# Side-chain swaps in a minibinder for pyridoxamine 5'-phosphate oxidase

The starting design is a 69-residue minibinder that lays two helices across strands and neighbouring loops of its target, pyridoxamine 5'-phosphate oxidase from Actinomycetes. All structures and binding effects here are computed, not measured.

Target sequence: MSIPVALSDLAATLERFGSGFLLTTAGERIKVVVVDPVVDGSTLRISDPGGGTRANLAANPVLTLTYAPLTPREHALIVDGTGRVEGSDVLVTPTGAVLHRPASHASGPVPEEGCGQDCRPVGPSNPA

Starting design: SDEDDEWIIDFLMVVINRLKELGSKLSPAQAIRILKKILESFARRTKSPRMKEFFRARLREIEEYMREG

Computed backbone of the complex, before any changes:
Amino acid sequence: MSIPVALSDLAATLERFGSGFLLTTAGERIKVVVVDPVVDGSTLRISDPGGGTRANLAANPVLTLTYAPLTPREHALIVDGTGRVEGSDVLVTPTGAVLHRPASHASGPVPEEGCGQDCRPVGPSNPA
Amino acid sequence: SDEDDEWIIDFLMVVINRLKELGSKLSPAQAIRILKKILESFARRTKSPRMKEFFRARLREIEEYMREG
Repeated sequence: MSIPVALSDLAATLERFGSGFLLTTAGERIKVVVVDPVVDGSTLRISDPGGGTRANLAANPVLTLTYAPLTPREHALIVDGTGRVEGSDVLVTPTGAVLHRPASHASGPVPEEGCGQDCRPVGPSNPA
Repeated sequence: SDEDDEWIIDFLMVVINRLKELGSKLSPAQAIRILKKILESFARRTKSPRMKEFFRARLREIEEYMREG
């Protein structure tokens, strides 16, 4: 389940999370790196995410940032955007953001009678 | 606990699905490497000794499985 996040709310929303994972690809080259983006006006600045990531973005500027929830009950944050290499850094222009929760299980009033096939210990639900 | 396991698996699936959306075709080996990177990051960043051991235990299971396979 995905809940849209207005880009004007992105800076405040990011404060609810820790470090992110920057996802970039160029052909078969896949890079997933831990980053701590800093909001700079309407962009995010990522300090020195590494040569492979910069090479990916030079070839394919489309990227995604993912943020794990700090607790199992919360949604992940997914930020899509484009990146531009600036020296060793990357400047991200966000184009969309969503709070996302895997659809596999939602705790609701139904599980006690509907547990026939899904009745497993699932972490507490964490609505956005 | 079971809650901690589900949390890590759920986030791994978020990452994998977004890489597929970016047009990447992930091999099983690449998926395992990404899982290891996520777990290593969480183990490094957590202040909880219990959670740190949980993440390290999962990393050891992955390494043992790969060594025996």

Binder F11, I38 and F42 gather around target F21, while binder V15, L19 and L22 cover target L23. Each candidate alters the current lead, the best design so far.

## 1. L19→R and F42→Y

Binder L19, in helix 1, touches target L23, I30 and V32; binder F42, in helix 2, touches target F21 and A68. Would you expect L19→R with F42→Y to destabilise the complex?

Result: Yes, severe destabilisation is predicted. No reliable pose emerges. Burying a charge among hydrophobic residues is a plausible cause, though either swap could contribute.

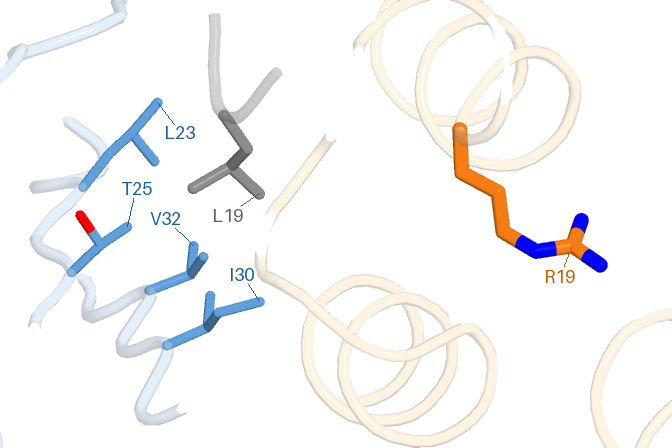
L19→R overlaid on the earlier pose, with the old side chain gray, the new one orange and target L23, T25, I30 and V32 blue. Throughout, dashed lines are the polar contacts of just the one model drawn; the description keeps to bonds found in a majority of the models.

## 2. F42→Y

Alone, F42→Y adds a hydroxyl to the binder ring beside target F21 and A68. Would it compromise the binder's hold?

Result: Yes, the predicted hold weakens. Tyrosine keeps the same partners, so its hydroxyl may suit this nonpolar spot poorly. The larger loss in candidate 1 suggests that L19→R adds harm of its own.

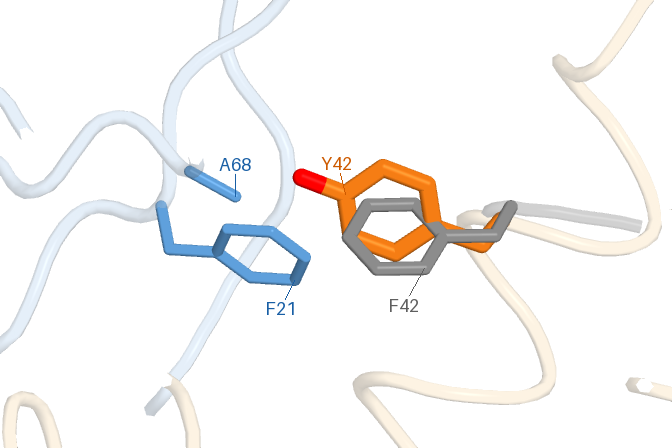
F42→Y beside target F21 and A68.

## 3. L35→M

Binder L35, in helix 2, has no lasting contact with the target. Does the L35→M variant outperform the current lead at binding?

Result: Yes, it is predicted to, and L35→M is carried forward. Methionine makes no lasting contact either, so any benefit may come through the binder's internal packing.

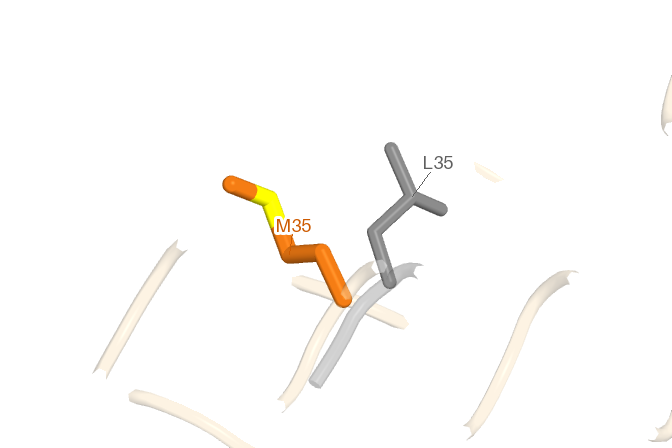
L35→M, with no target residue close enough to draw.

## 4. D10→L and I34→L

Binder D10, in helix 1, rests on target P102, and binder I34, in helix 2, on target V32. Would a variant with D10→L and I34→L bind less well than the current lead?

Result: Yes, much less well in the prediction. Both leucines keep those partners, but the binder shifts and its E6 meets target S104. These contacts do not explain the loss.

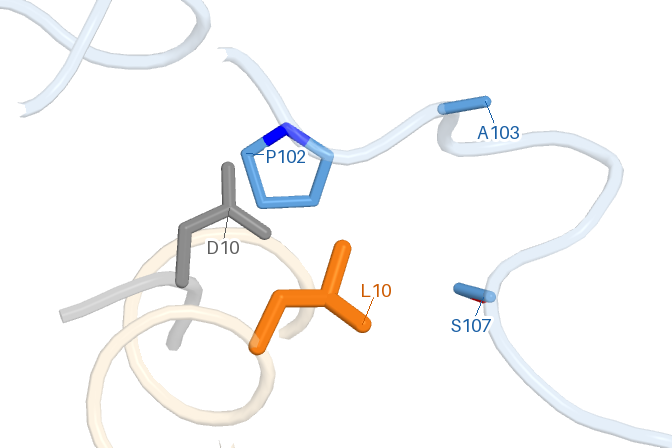
D10→L near target P102, A103 and S107, with the old binder overlaid on the new pose.

## 5. I34→K and R45→M

In helix 2, binder I34 touches target V32, and binder R45 hydrogen-bonds to the backbone of target S19. Should we worry that I34→K with R45→M might wreck binding?

Result: Yes, binding is predicted to worsen sharply, and the binder cannot be placed with confidence. Lysine brings charge to a hydrophobic contact, while methionine cannot replace arginine's hydrogen bond. Either could matter.

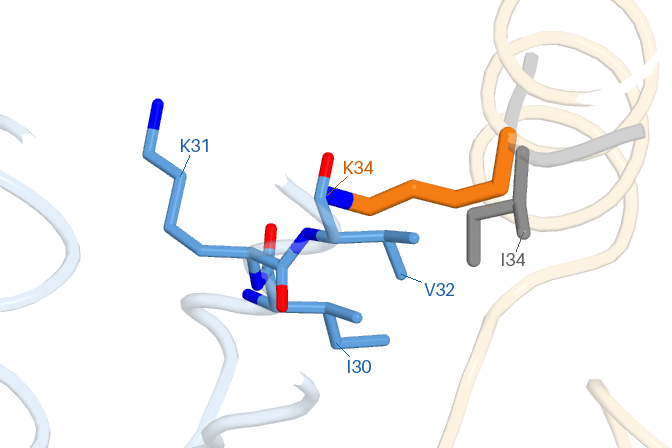
I34→K overlaid on the earlier pose, near target I30, K31 and V32.

## 6. R18→V and S41→A

Binder R18, in helix 1, lies against target T64 and I78 and forms a salt bridge with target D80. Binder S41, in helix 2, touches target F21. How do R18→V and S41→A alter recognition of the target?

Result: Predicted recognition improves, and both swaps are kept. Valine meets target L23 and T64, and alanine stays on target F21. Binder R45 gains a salt bridge to target D36, though binder L19 loses target V32. Small nonpolar side chains may suit this surface, but neither swap can be credited alone.

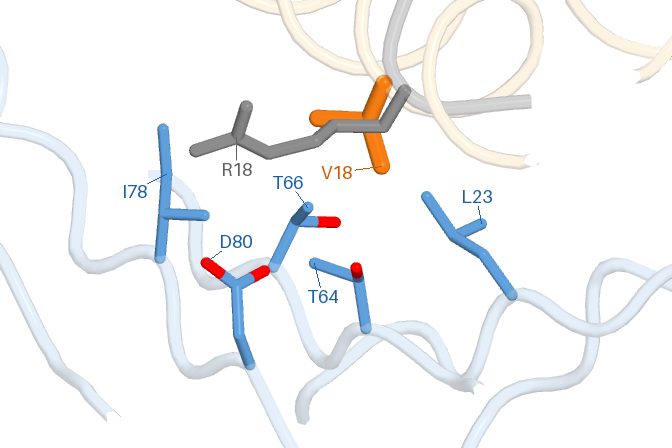
R18→V among target L23, T64, T66, I78 and D80.

## 7. E6→D and L22→Y

In helix 1, binder E6 grazes target H105. Binder L22 touches target L23, T25, V62 and L63, and its backbone hydrogen-bonds to that threonine. Would you expect E6→D with L22→Y to destabilise the complex?

Result: Yes, the modelled complex is far less stable. Aspartate still grazes target H105. Tyrosine hydrogen-bonds to target L63 and T64 but leaves target L23, and the new bonds may not repay the lost packing.

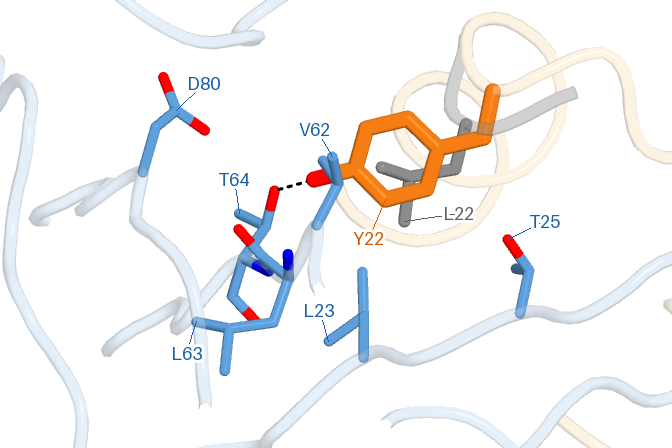
L22→Y near target L23, T25, V62, L63 and T64, with the old binder overlaid on the new pose.

## 8. I34→A

I34→A trims the binder side chain that sits on target V32. Would it compromise the binder's hold?

Result: Yes, a looser hold is expected. Alanine scarcely reaches target V32, and binder K37 loses its hydrogen bond to that residue's backbone. Since the leucine and lysine candidates also lose, isoleucine's shape may matter along with its hydrophobic bulk.

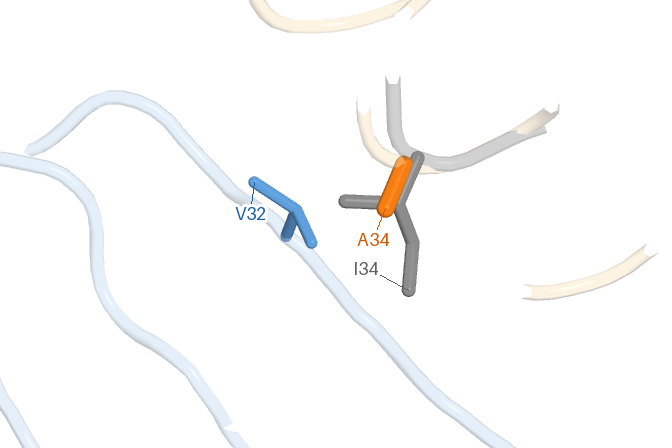
I34→A beside target V32, with the old binder overlaid on the new pose.

## 9. L22→I and S24→K

Binder L22 touches target L23, T25, V62 and L63, while binder S24, in the following loop, touches target I30. Does a variant with L22→I and S24→K outperform the current lead?

Result: No, it is predicted to underperform. The pose moves, isoleucine lacks the contact with target L63 and the hydrogen bond to target T25, and lysine finds no stable partner. A poorer fit at either position could be responsible.

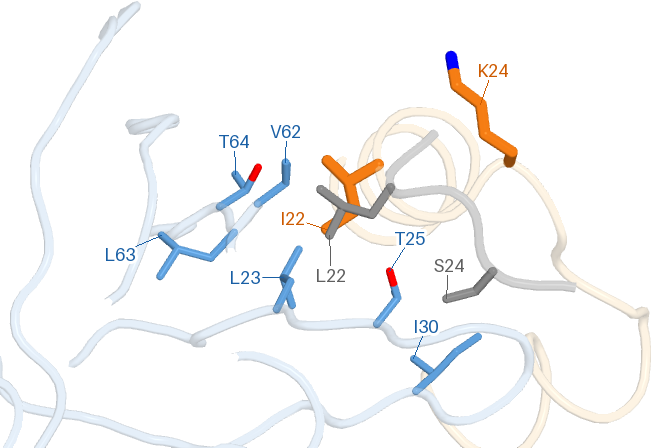
L22→I and S24→K with target L23, T25, I30, V62, L63 and T64.

## 10. A31→K

Binder A31, in helix 2, makes no persistent target contact. Would the A31→K variant bind less well than the current lead?

Result: Yes, computed binding is far weaker. Lysine gains no persistent partner, so the contacts offer no explanation. Its long, charged side chain might disturb the binder's fold.

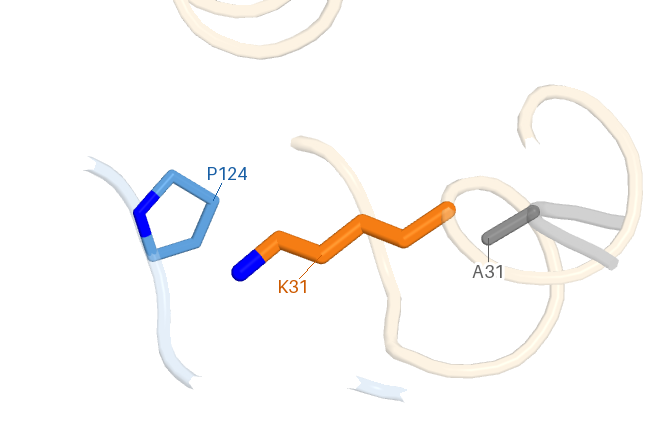
A31→K near target P124.

## 11. E3→D and F11→I

In helix 1, binder E3 forms a salt bridge with target R73, and binder F11 nestles among target F21, T66, Y67 and A68. Is there reason to fear that E3→D with F11→I might wreck binding?

Result: Yes, predicted binding falls steeply, with no dependable pose. Isoleucine may not fill the ring's space, and the shorter aspartate may miss the salt bridge.

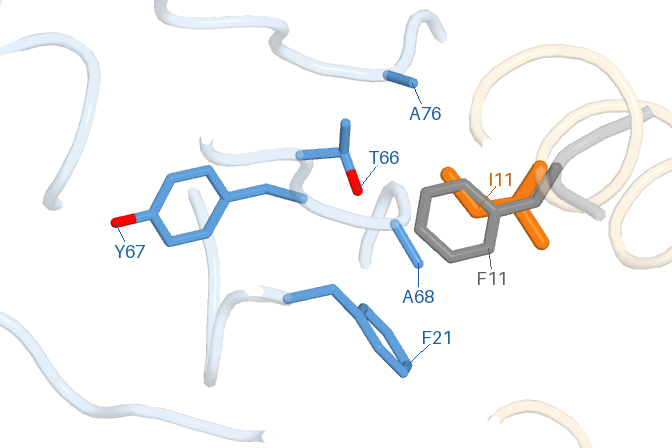
F11→I among target F21, T66, Y67, A68 and A76.

## 12. F11→H and R45→T

Binder F11 occupies that same patch around target F21. Binder R45 touches target V34, hydrogen-bonds to target S19 and pairs with target D36. How do F11→H and R45→T alter recognition?

Result: Predicted recognition worsens greatly, and the binder's placement is uncertain. Histidine is more polar than phenylalanine, and threonine is short and uncharged, so both contact sites may suffer.

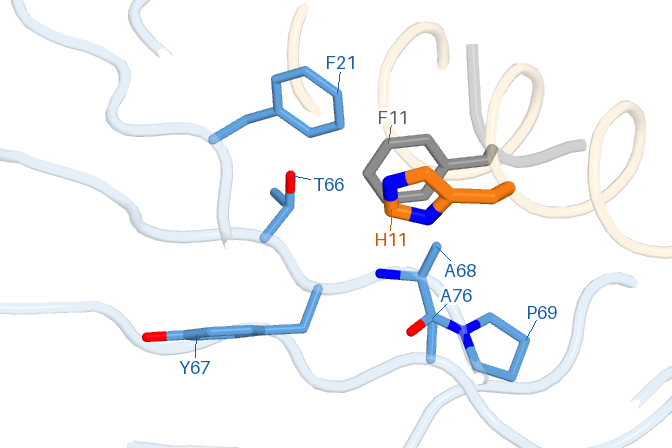
F11→H among target F21, T66, Y67, A68, P69 and A76.

## 13. G23→K

Binder G23, in the loop after helix 1, has no regular target partner. Would you expect G23→K to destabilise the complex?

Result: Yes, lower stability is predicted. Lysine touches target I30 and forms a salt bridge with target E28. However, binder S24 and L26 lose target I30, and binder L22 no longer packs against target T25, which may outweigh the gain.

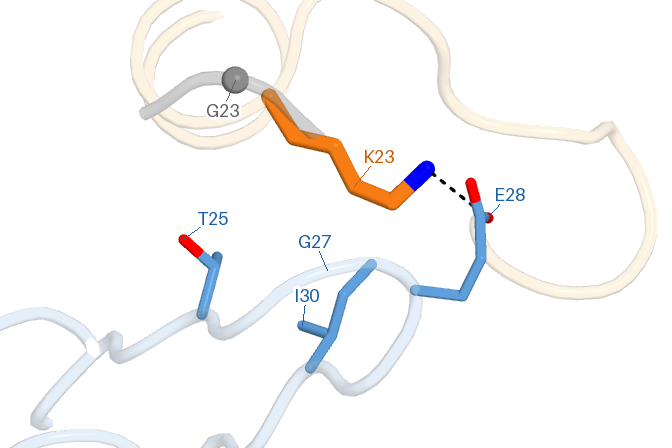
G23→K with target T25, G27, E28 and I30.

## 14. I9→M and G23→K

Neither binder I9, in helix 1, nor binder G23 consistently touches the target. Would I9→M with G23→K compromise the binder's hold?

Result: Unlikely; the predicted hold tightens, and both swaps join the current lead. Neither new side chain holds a target contact. In a shifted pose, binder W7, I34 and I38 gain target A68, I30 and V32 respectively, while binder L22 loses target T25, V62 and L63. Comparison with candidate 13 suggests that I9→M helps when lysine is present, perhaps by reseating the helices.

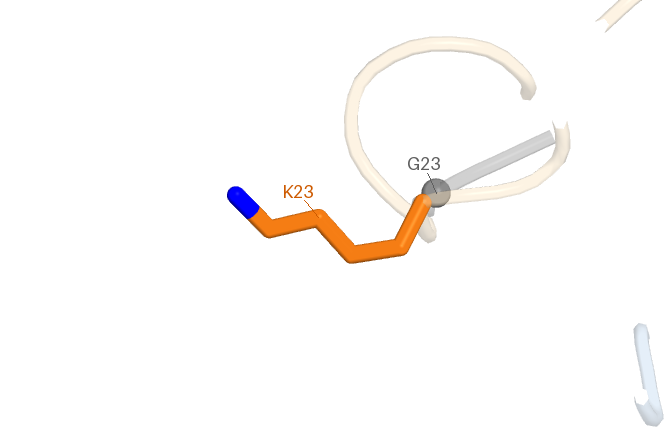
G23→K, with no target residue close enough to draw.

## 15. D2→K and P28→R

Binder D2, in helix 1, and P28, in helix 2, both lack lasting target contacts. Does a variant with D2→K and P28→R outperform the current lead?

Result: No, it is predicted to fall far behind. Neither new residue engages the target. The pose shifts, costing binder W7 its hydrogen bond to target P69 and binder R45 its salt bridge to target D36. Positive charge near the starts of helices may unsettle them.

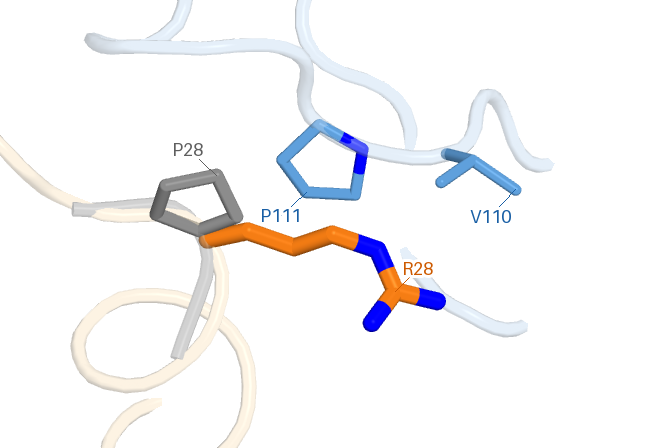
P28→R near target V110 and P111, with the old binder overlaid on the new pose.

## 16. M13→Q

Binder M13, in helix 1, has no consistent target partner. Would the M13→Q variant bind less well than the current lead?

Result: Yes, far weaker binding is expected. Glutamine also lacks a partner, yet the pose moves. Binder L22 regains target V62 and L63, while binder I38 and A41 lose target V32 and V34 respectively. The effect appears indirect, and these exchanges do not explain its size.

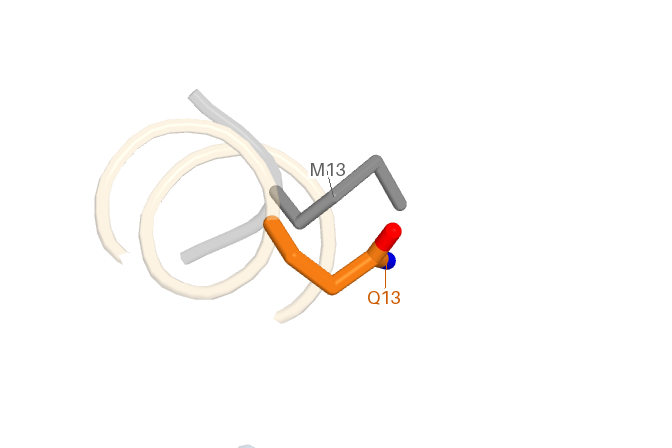
M13→Q, with no target residue close enough to draw.

## What does this target want from a binder?

The best design is candidate 14, carrying I9→M, R18→V, G23→K, L35→M and S41→A. It is predicted to bind far better than the start.

Final design: SDEDDEWIMDFLMVVINVLKELKSKLSPAQAIRIMKKILEAFARRTKSPRMKEFFRARLREIEEYMREG

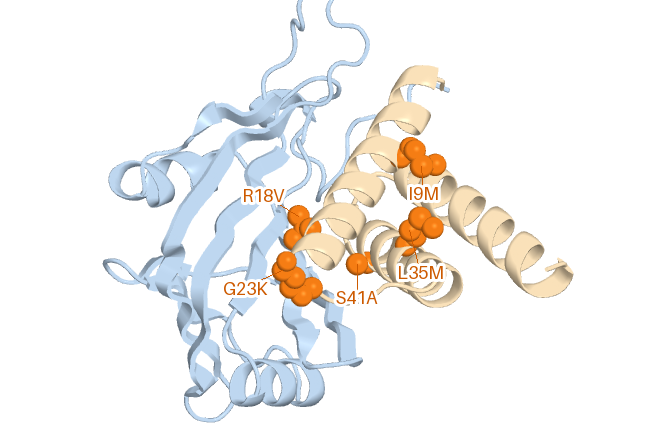
The final complex, with the target pale blue, the binder pale orange and side chains that differ from the start as orange spheres.

The predictions favor a hydrophobic face over the target's strands. Aromatic binder F11 and F42 join I38 and a small A41 around target F21. Aliphatic binder V15, V18, L19 and L22 cover target L23, and binder I34 meets target I30 and V32. At the edges, binder W7 hydrogen-bonds to the backbone of target P69, and the long, positive binder R45 reaches target S19 and D36. Away from the interface, methionine is favored at binder positions 13 and 35, and at 9 alongside K23.

In the binder, the predictions argue against a hydroxyl at 42, alanine at 34 and lysine at 31. Paired swaps also caution, less directly, against charge at 19 or 34 and against replacing F11, L22 or R45. They favor preserving hydrophobic packing over trading it for a new polar bond.